Interface mutations in a nanobody against a histidine-containing phosphotransfer protein

The largely helical site on this histidine-containing phosphotransfer protein from malvids posed a mixed chemical problem: a binder had to cover exposed hydrophobic side chains while accommodating the carboxylates and amides around them. All structures and binding effects described here came from a prediction model, not from experiment.

Target sequence: MESKHVHEQIAAMRQSFFNEEVLNENFSQLEQLEGKDNPNFVEEVFTMYLRDSIAFLETIEEAMKTIPIDSTKMDSILHQLKGSSASVGANKVLKEVNKTRQVLGKGNLERTKASILELRKEYDNFKAKLEPYFQI

Starting nanobody: EVQLVESGGRLVRTGGSLRLSCAASGSISSILFLGWFRQAPGKEREVVALIFPGSRMPWHADFVKGRFTISRDNAKNTVYLQMNSLKPEDTAVYYCAAFDADDEPYYWGQGTQVTVSS

Residues were numbered sequentially along each chain, without an antibody numbering scheme. Each variant was made from the parent, the best nanobody up to that point.

The first variant changed glycine 54 to tyrosine and arginine 56 to threonine in CDR2. Gly54 had grazed target Phe56 and Gln80, and Arg56 target Asp52. Affinity was estimated to be higher than the parent's, and both mutations were kept. Tyr54 lay against target Gln80 and Gly83, while Thr56 hydrogen-bonded to Asp52. Added surface burial, a well-placed hydroxyl or both may have helped.

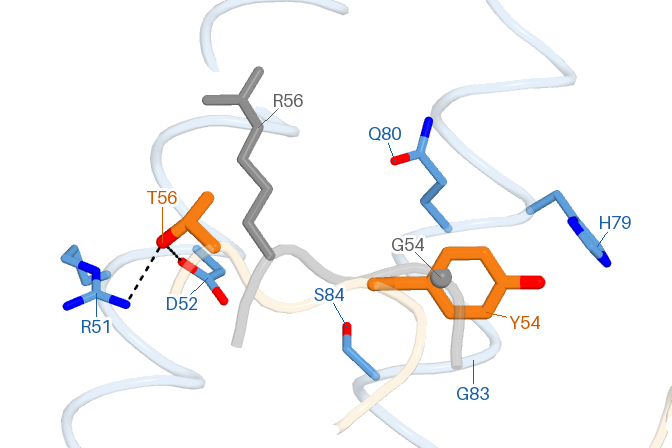
Glycine 54 to tyrosine and arginine 56 to threonine near target Asp52, Gln80 and Gly83, with old side chains gray, new ones orange and target residues blue. The close-ups each come from a single predicted structure, whose polar contacts are dashed; a bond that most other predictions lack is treated as absent in the text.

Phenylalanine 33 to leucine came with aspartate 103 to asparagine and tyrosine 106 to lysine. Both rings had rested on target Leu33, Phe33 also met Leu30, and Asp103 brushed Gln29. The substitutions reduced predicted affinity and were dropped. All three new residues made only glancing contacts, suggesting poorer cover of the target's leucines.

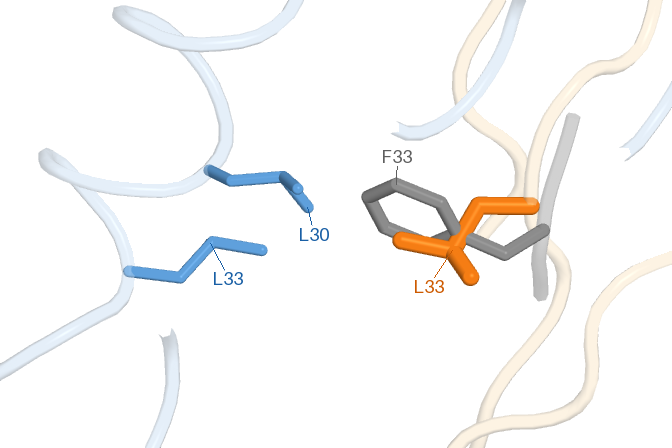
Phenylalanine 33 to leucine beside target Leu30 and Leu33.

Leucine 32 to asparagine was paired with serine 55 to histidine. Leu32 had covered target Ala86 and Ser87, with a backbone hydrogen bond to the latter, and Ser55 had hydrogen-bonded to target Asp52. Modelling indicated that binding would probably be compromised, so the parent stood. The nanobody shifted, bringing its Pro53 against target Gly83, which Asn32 only skimmed, and His55 found no stable partner. Lost nonpolar contact or histidine's bulk could have been responsible.

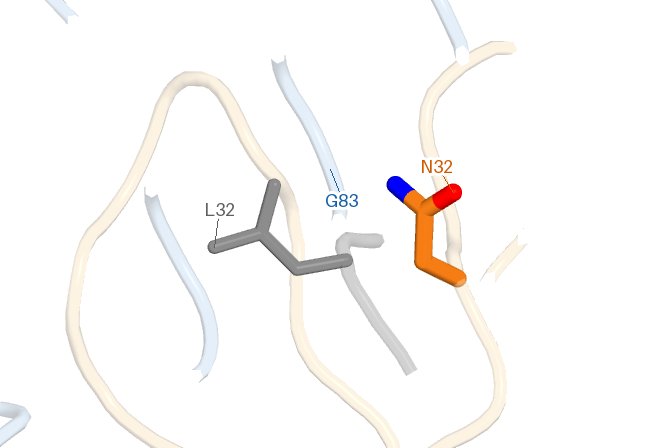
Leucine 32 to asparagine near target Gly83, with the parent superimposed on the new pose.

Phenylalanine 33 to tyrosine, made alone, altered the CDR1 ring lying on target Leu30 and Leu33. Predicted affinity was greatly improved, and this variant became the parent. Tyr33 kept the Leu30 contact, while binder Phe52, Tyr54 and Thr56 gained packing against target Leu30, Ser84 and Asp52, respectively. The hydroxyl had no evident partner, so local contacts did not explain the gain; CDR2 may have seated better.

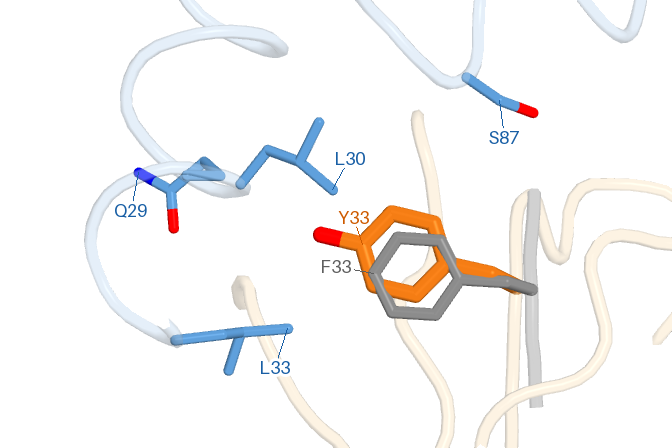
Phenylalanine 33 to tyrosine among target Gln29, Leu30, Leu33 and Ser87.

Leucine 50 to threonine and serine 55 to asparagine altered the residues touching target Phe41 and Asp52, respectively. The prediction placed this variant far below the parent, which was retained. No reliable binding geometry emerged. A short polar residue may have covered Phe41 poorly, although asparagine could also have contributed.

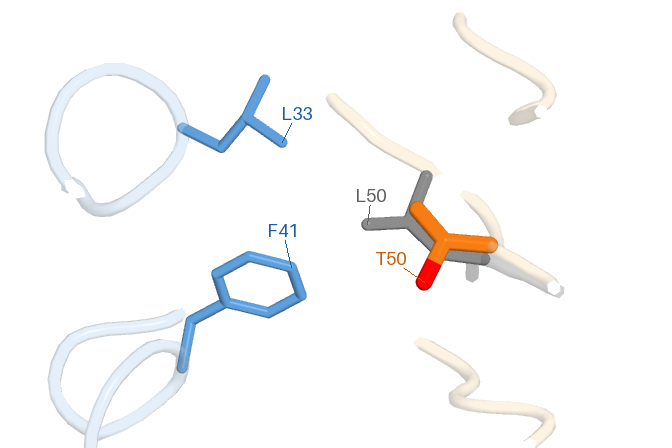
Leucine 50 to threonine near target Leu33 and Phe41.

Leucine 32 to glutamine, tyrosine 33 to isoleucine and phenylalanine 99 to leucine were combined. Leu32 had contacted target Ala86 and Ser87, Tyr33 target Leu30, and Phe99 target Asn26 and Gln29. The complex was predicted to be much looser, and the variant was discarded. Its placement was uncertain, perhaps because two rings and a nonpolar contact were removed at once.

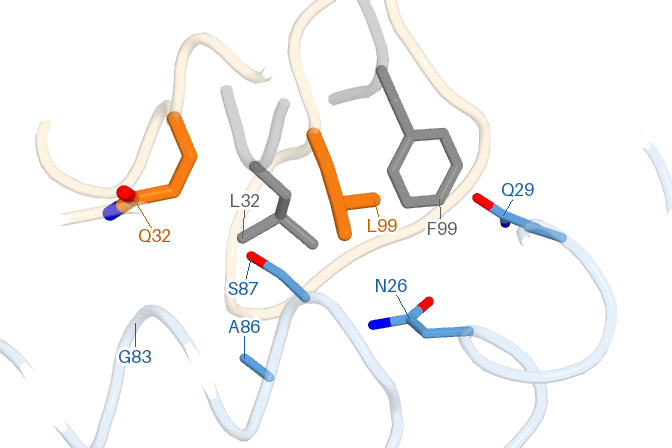
Leucine 32 to glutamine and phenylalanine 99 to leucine near target Asn26, Gln29, Ala86 and Ser87.

Threonine 56 to tyrosine accompanied phenylalanine 99 to threonine. Thr56 had held target Asp52 through backbone and side-chain hydrogen bonds, while Phe99 lay on target Asn26 and Gln29. Estimated affinity was far lower, and neither mutation was kept. New contacts could not be assigned; crowding at Asp52 and loss of the CDR3 ring were both plausible causes.

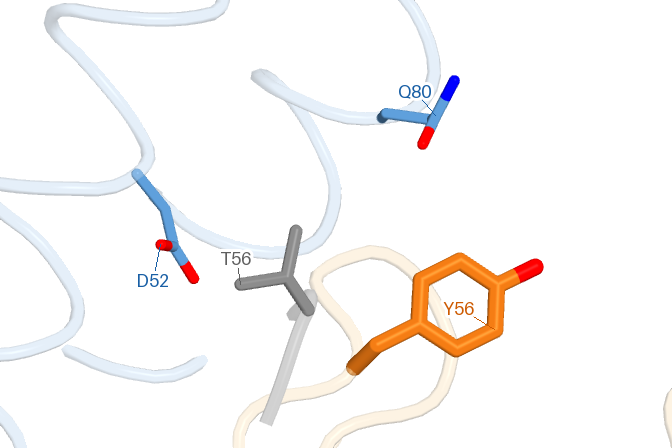
Threonine 56 to tyrosine beside target Asp52 and Gln80.

Tryptophan 59 to isoleucine was combined with phenylalanine 99 to tyrosine. Trp59 had leaned on target Asn38 and Phe41 and hydrogen-bonded to Glu44, and Phe99 had touched target Asn26 and Gln29. The pair enhanced predicted affinity and was carried forward. Ile59 nestled against target Phe41, Glu44, Val45 and Met48, and Tyr99 kept the ring's contacts while adding a hydrogen bond to Asn26. Binder Val47 reached target Leu33 and Phe41, although Tyr54 left Gly83 and Ser84. Either the repacking or the new bond could have accounted for the gain.

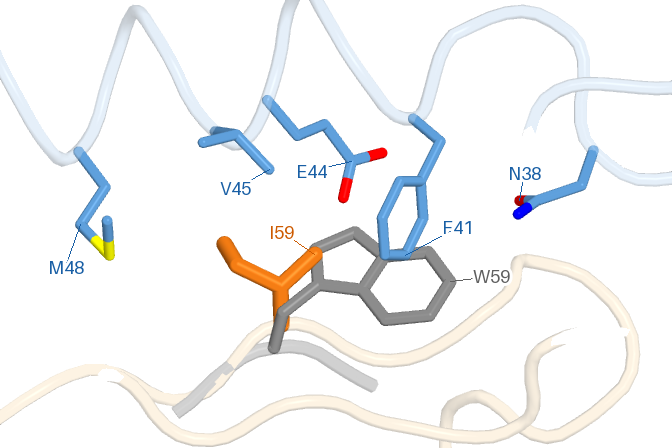
Tryptophan 59 to isoleucine among target Asn38, Phe41, Glu44, Val45 and Met48.

Proline 58 to lysine and isoleucine 59 to tryptophan followed. Pro58 had lacked a consistent contact, whereas Ile59 lay along the target helix from Phe41 to Met48. Binding was expected to be essentially untouched, and the parent stayed. Lys58 grazed Met48 and Trp59 recovered its Glu44 bond, but binder Val47 lost its packing, suggesting an even trade.

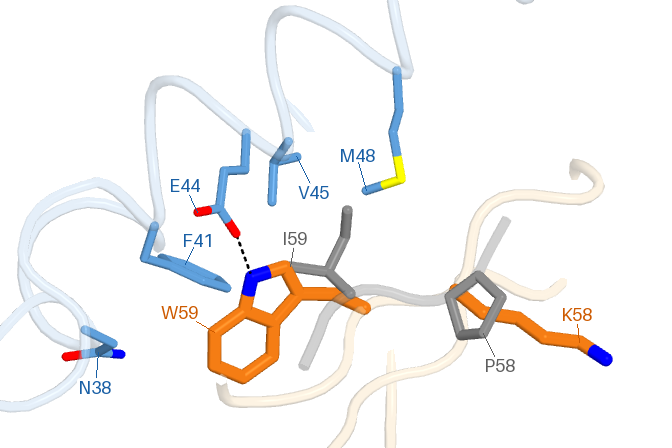
Proline 58 to lysine and isoleucine 59 to tryptophan near target Phe41, Glu44 and Met48.

Leucine 32 to glutamine was then paired with tyrosine 54 to asparagine. Leu32 had covered target Ala86 and Ser87, while Tyr54 lay on target His79 and Gln80, hydrogen-bonding to the histidine. Computed affinity was sharply reduced, and the pair was dropped. No dependable complex was obtained, possibly because amides could not replace the broad nonpolar surfaces removed.

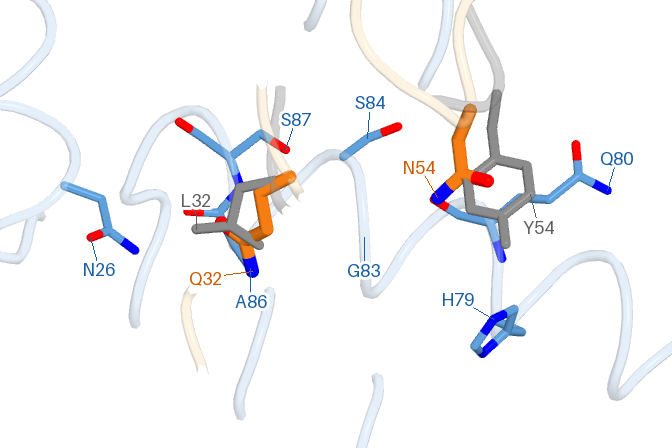
Leucine 32 to glutamine and tyrosine 54 to asparagine, overlaid on the parent's pose near target His79, Gln80, Ala86 and Ser87.

Alanine 101 to glycine trimmed a CDR3 residue that had just brushed target Asn26. The prediction placed it about level with the parent, which was kept. Gly101 made the same faint contact and binder Tyr54 regained target Gly83, so the methyl group appeared dispensable.

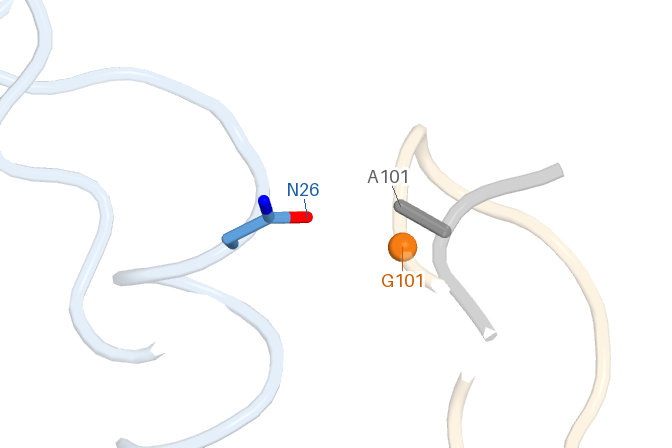
Alanine 101 to glycine beside target Asn26.

Serine 55 to aspartate, isoleucine 59 to glutamate and tyrosine 99 to tryptophan changed the partners of target Asp52, the Phe41 helix and Asn26, respectively. The modelled complex was likely far looser, and the variant was set aside. Its contacts were unresolved, but the new carboxylates may have been repelled by target Asp52 and Glu44, and tryptophan lacked tyrosine's hydroxyl.

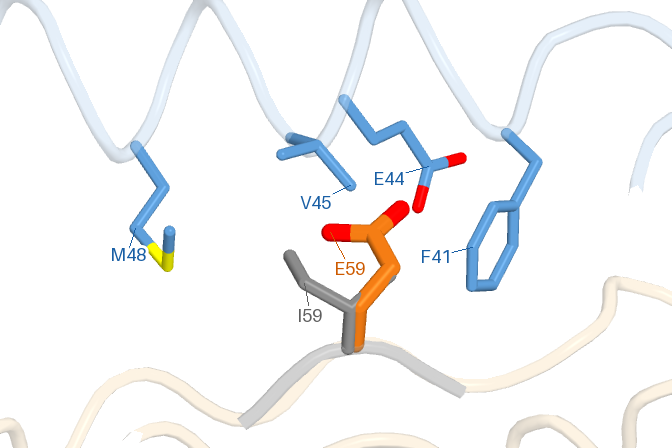
Isoleucine 59 to glutamate, overlaid on the parent's pose near target Phe41, Glu44, Val45 and Met48.

Leucine 50 to valine and tyrosine 99 to histidine replaced one residue lying on target Phe41 and another on Asn26 and Gln29. Affinity was estimated to be much lower, leaving the parent in place. The nanobody could not be positioned reliably, and either smaller side chain may have fallen short of its partners.

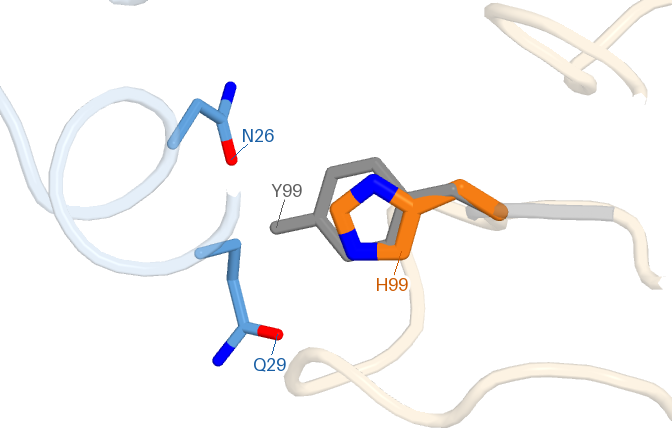
Tyrosine 99 to histidine, overlaid on the parent's pose near target Asn26 and Gln29.

Proline 53 to leucine, serine 55 to glycine and proline 58 to lysine were made together in CDR2. Pro53 had skimmed target Ser84, Ser55 had hydrogen-bonded to Asp52, and Pro58 had no regular partner. The substitutions enhanced predicted affinity and were adopted. The Gly55 backbone bonded to target Gln80, whereas Leu53 and Lys58 made little or no contact. Binder Tyr54 regained target Gly83 and Ser84, and binder Met57 replaced Phe52 against target Met48, although Leu32 lost its bond to Ser87. Greater backbone freedom may have let the loop settle more closely.

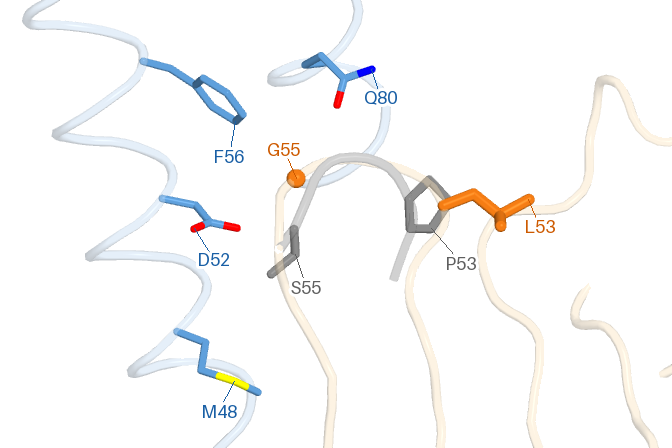
Serine 55 to glycine and proline 53 to leucine near target Met48, Asp52, Phe56 and Gln80.

Isoleucine 59 to tryptophan was made alone, at the residue touching target Phe41, Glu44, Val45 and Met48. Modelled binding was about unchanged, and isoleucine stayed. Trp59 met target Asn38 and Phe41 and hydrogen-bonded to Glu44, apparently offsetting the lost aliphatic contacts. This equivalence suggested, without proving, that Tyr99 had driven the earlier joint gain.

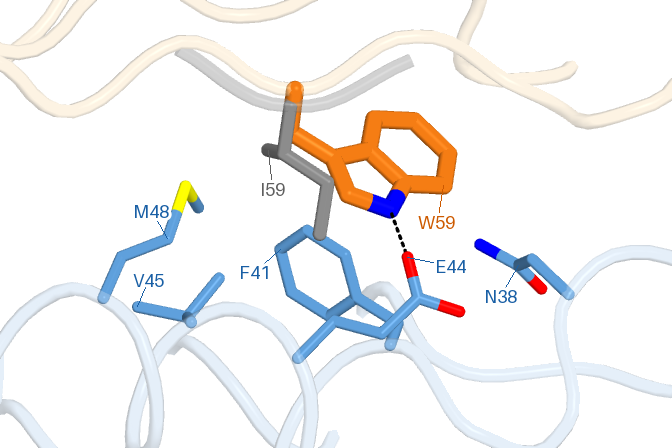
Isoleucine 59 to tryptophan among target Asn38, Phe41, Glu44, Val45 and Met48.

The best design carried Tyr33, Leu53, Tyr54, Gly55, Thr56, Lys58, Ile59 and Tyr99, and was predicted to bind far better than the starting nanobody.

Final sequence: EVQLVESGGRLVRTGGSLRLSCAASGSISSILYLGWFRQAPGKEREVVALIFLYGTMKIHADFVKGRFTISRDNAKNTVYLQMNSLKPEDTAVYYCAAYDADDEPYYWGQGTQVTVSS

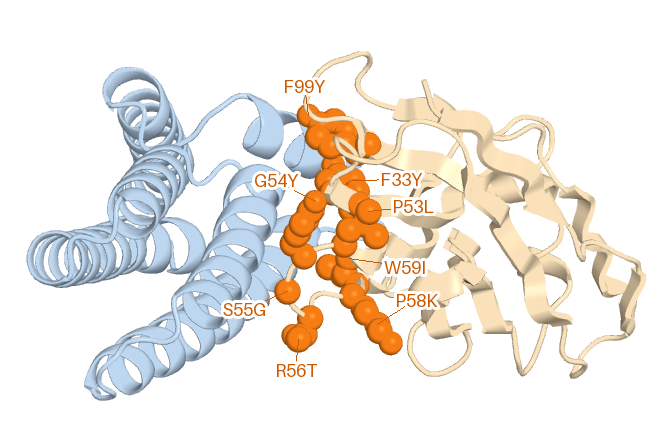
The final complex, with the target pale blue, the binder pale orange and side chains differing from the start as orange spheres.

Overall, the predictions favored nonpolar cover from binder Leu32 on target Ala86 and Ser87, Leu50 on Phe41, Phe52 on Val45 and Met57 on Met48, with either isoleucine or tryptophan at position 59. They favored tyrosine at binder position 33 against target Leu30, the only gain traced to a single mutation. In combinations, they also favored binder Tyr54 along target His79 to Ser84, Tyr99 bonded to Asn26, a compact Thr56 at Asp52, and glycine or serine at position 55. They disfavored variants with amides at binder positions 32 or 54, aliphatic residues at 33, smaller side chains at 50 or 99, larger ones at 55, tyrosine at 56, or new acids facing target Asp52 and Glu44, although each of these was tested only alongside other mutations.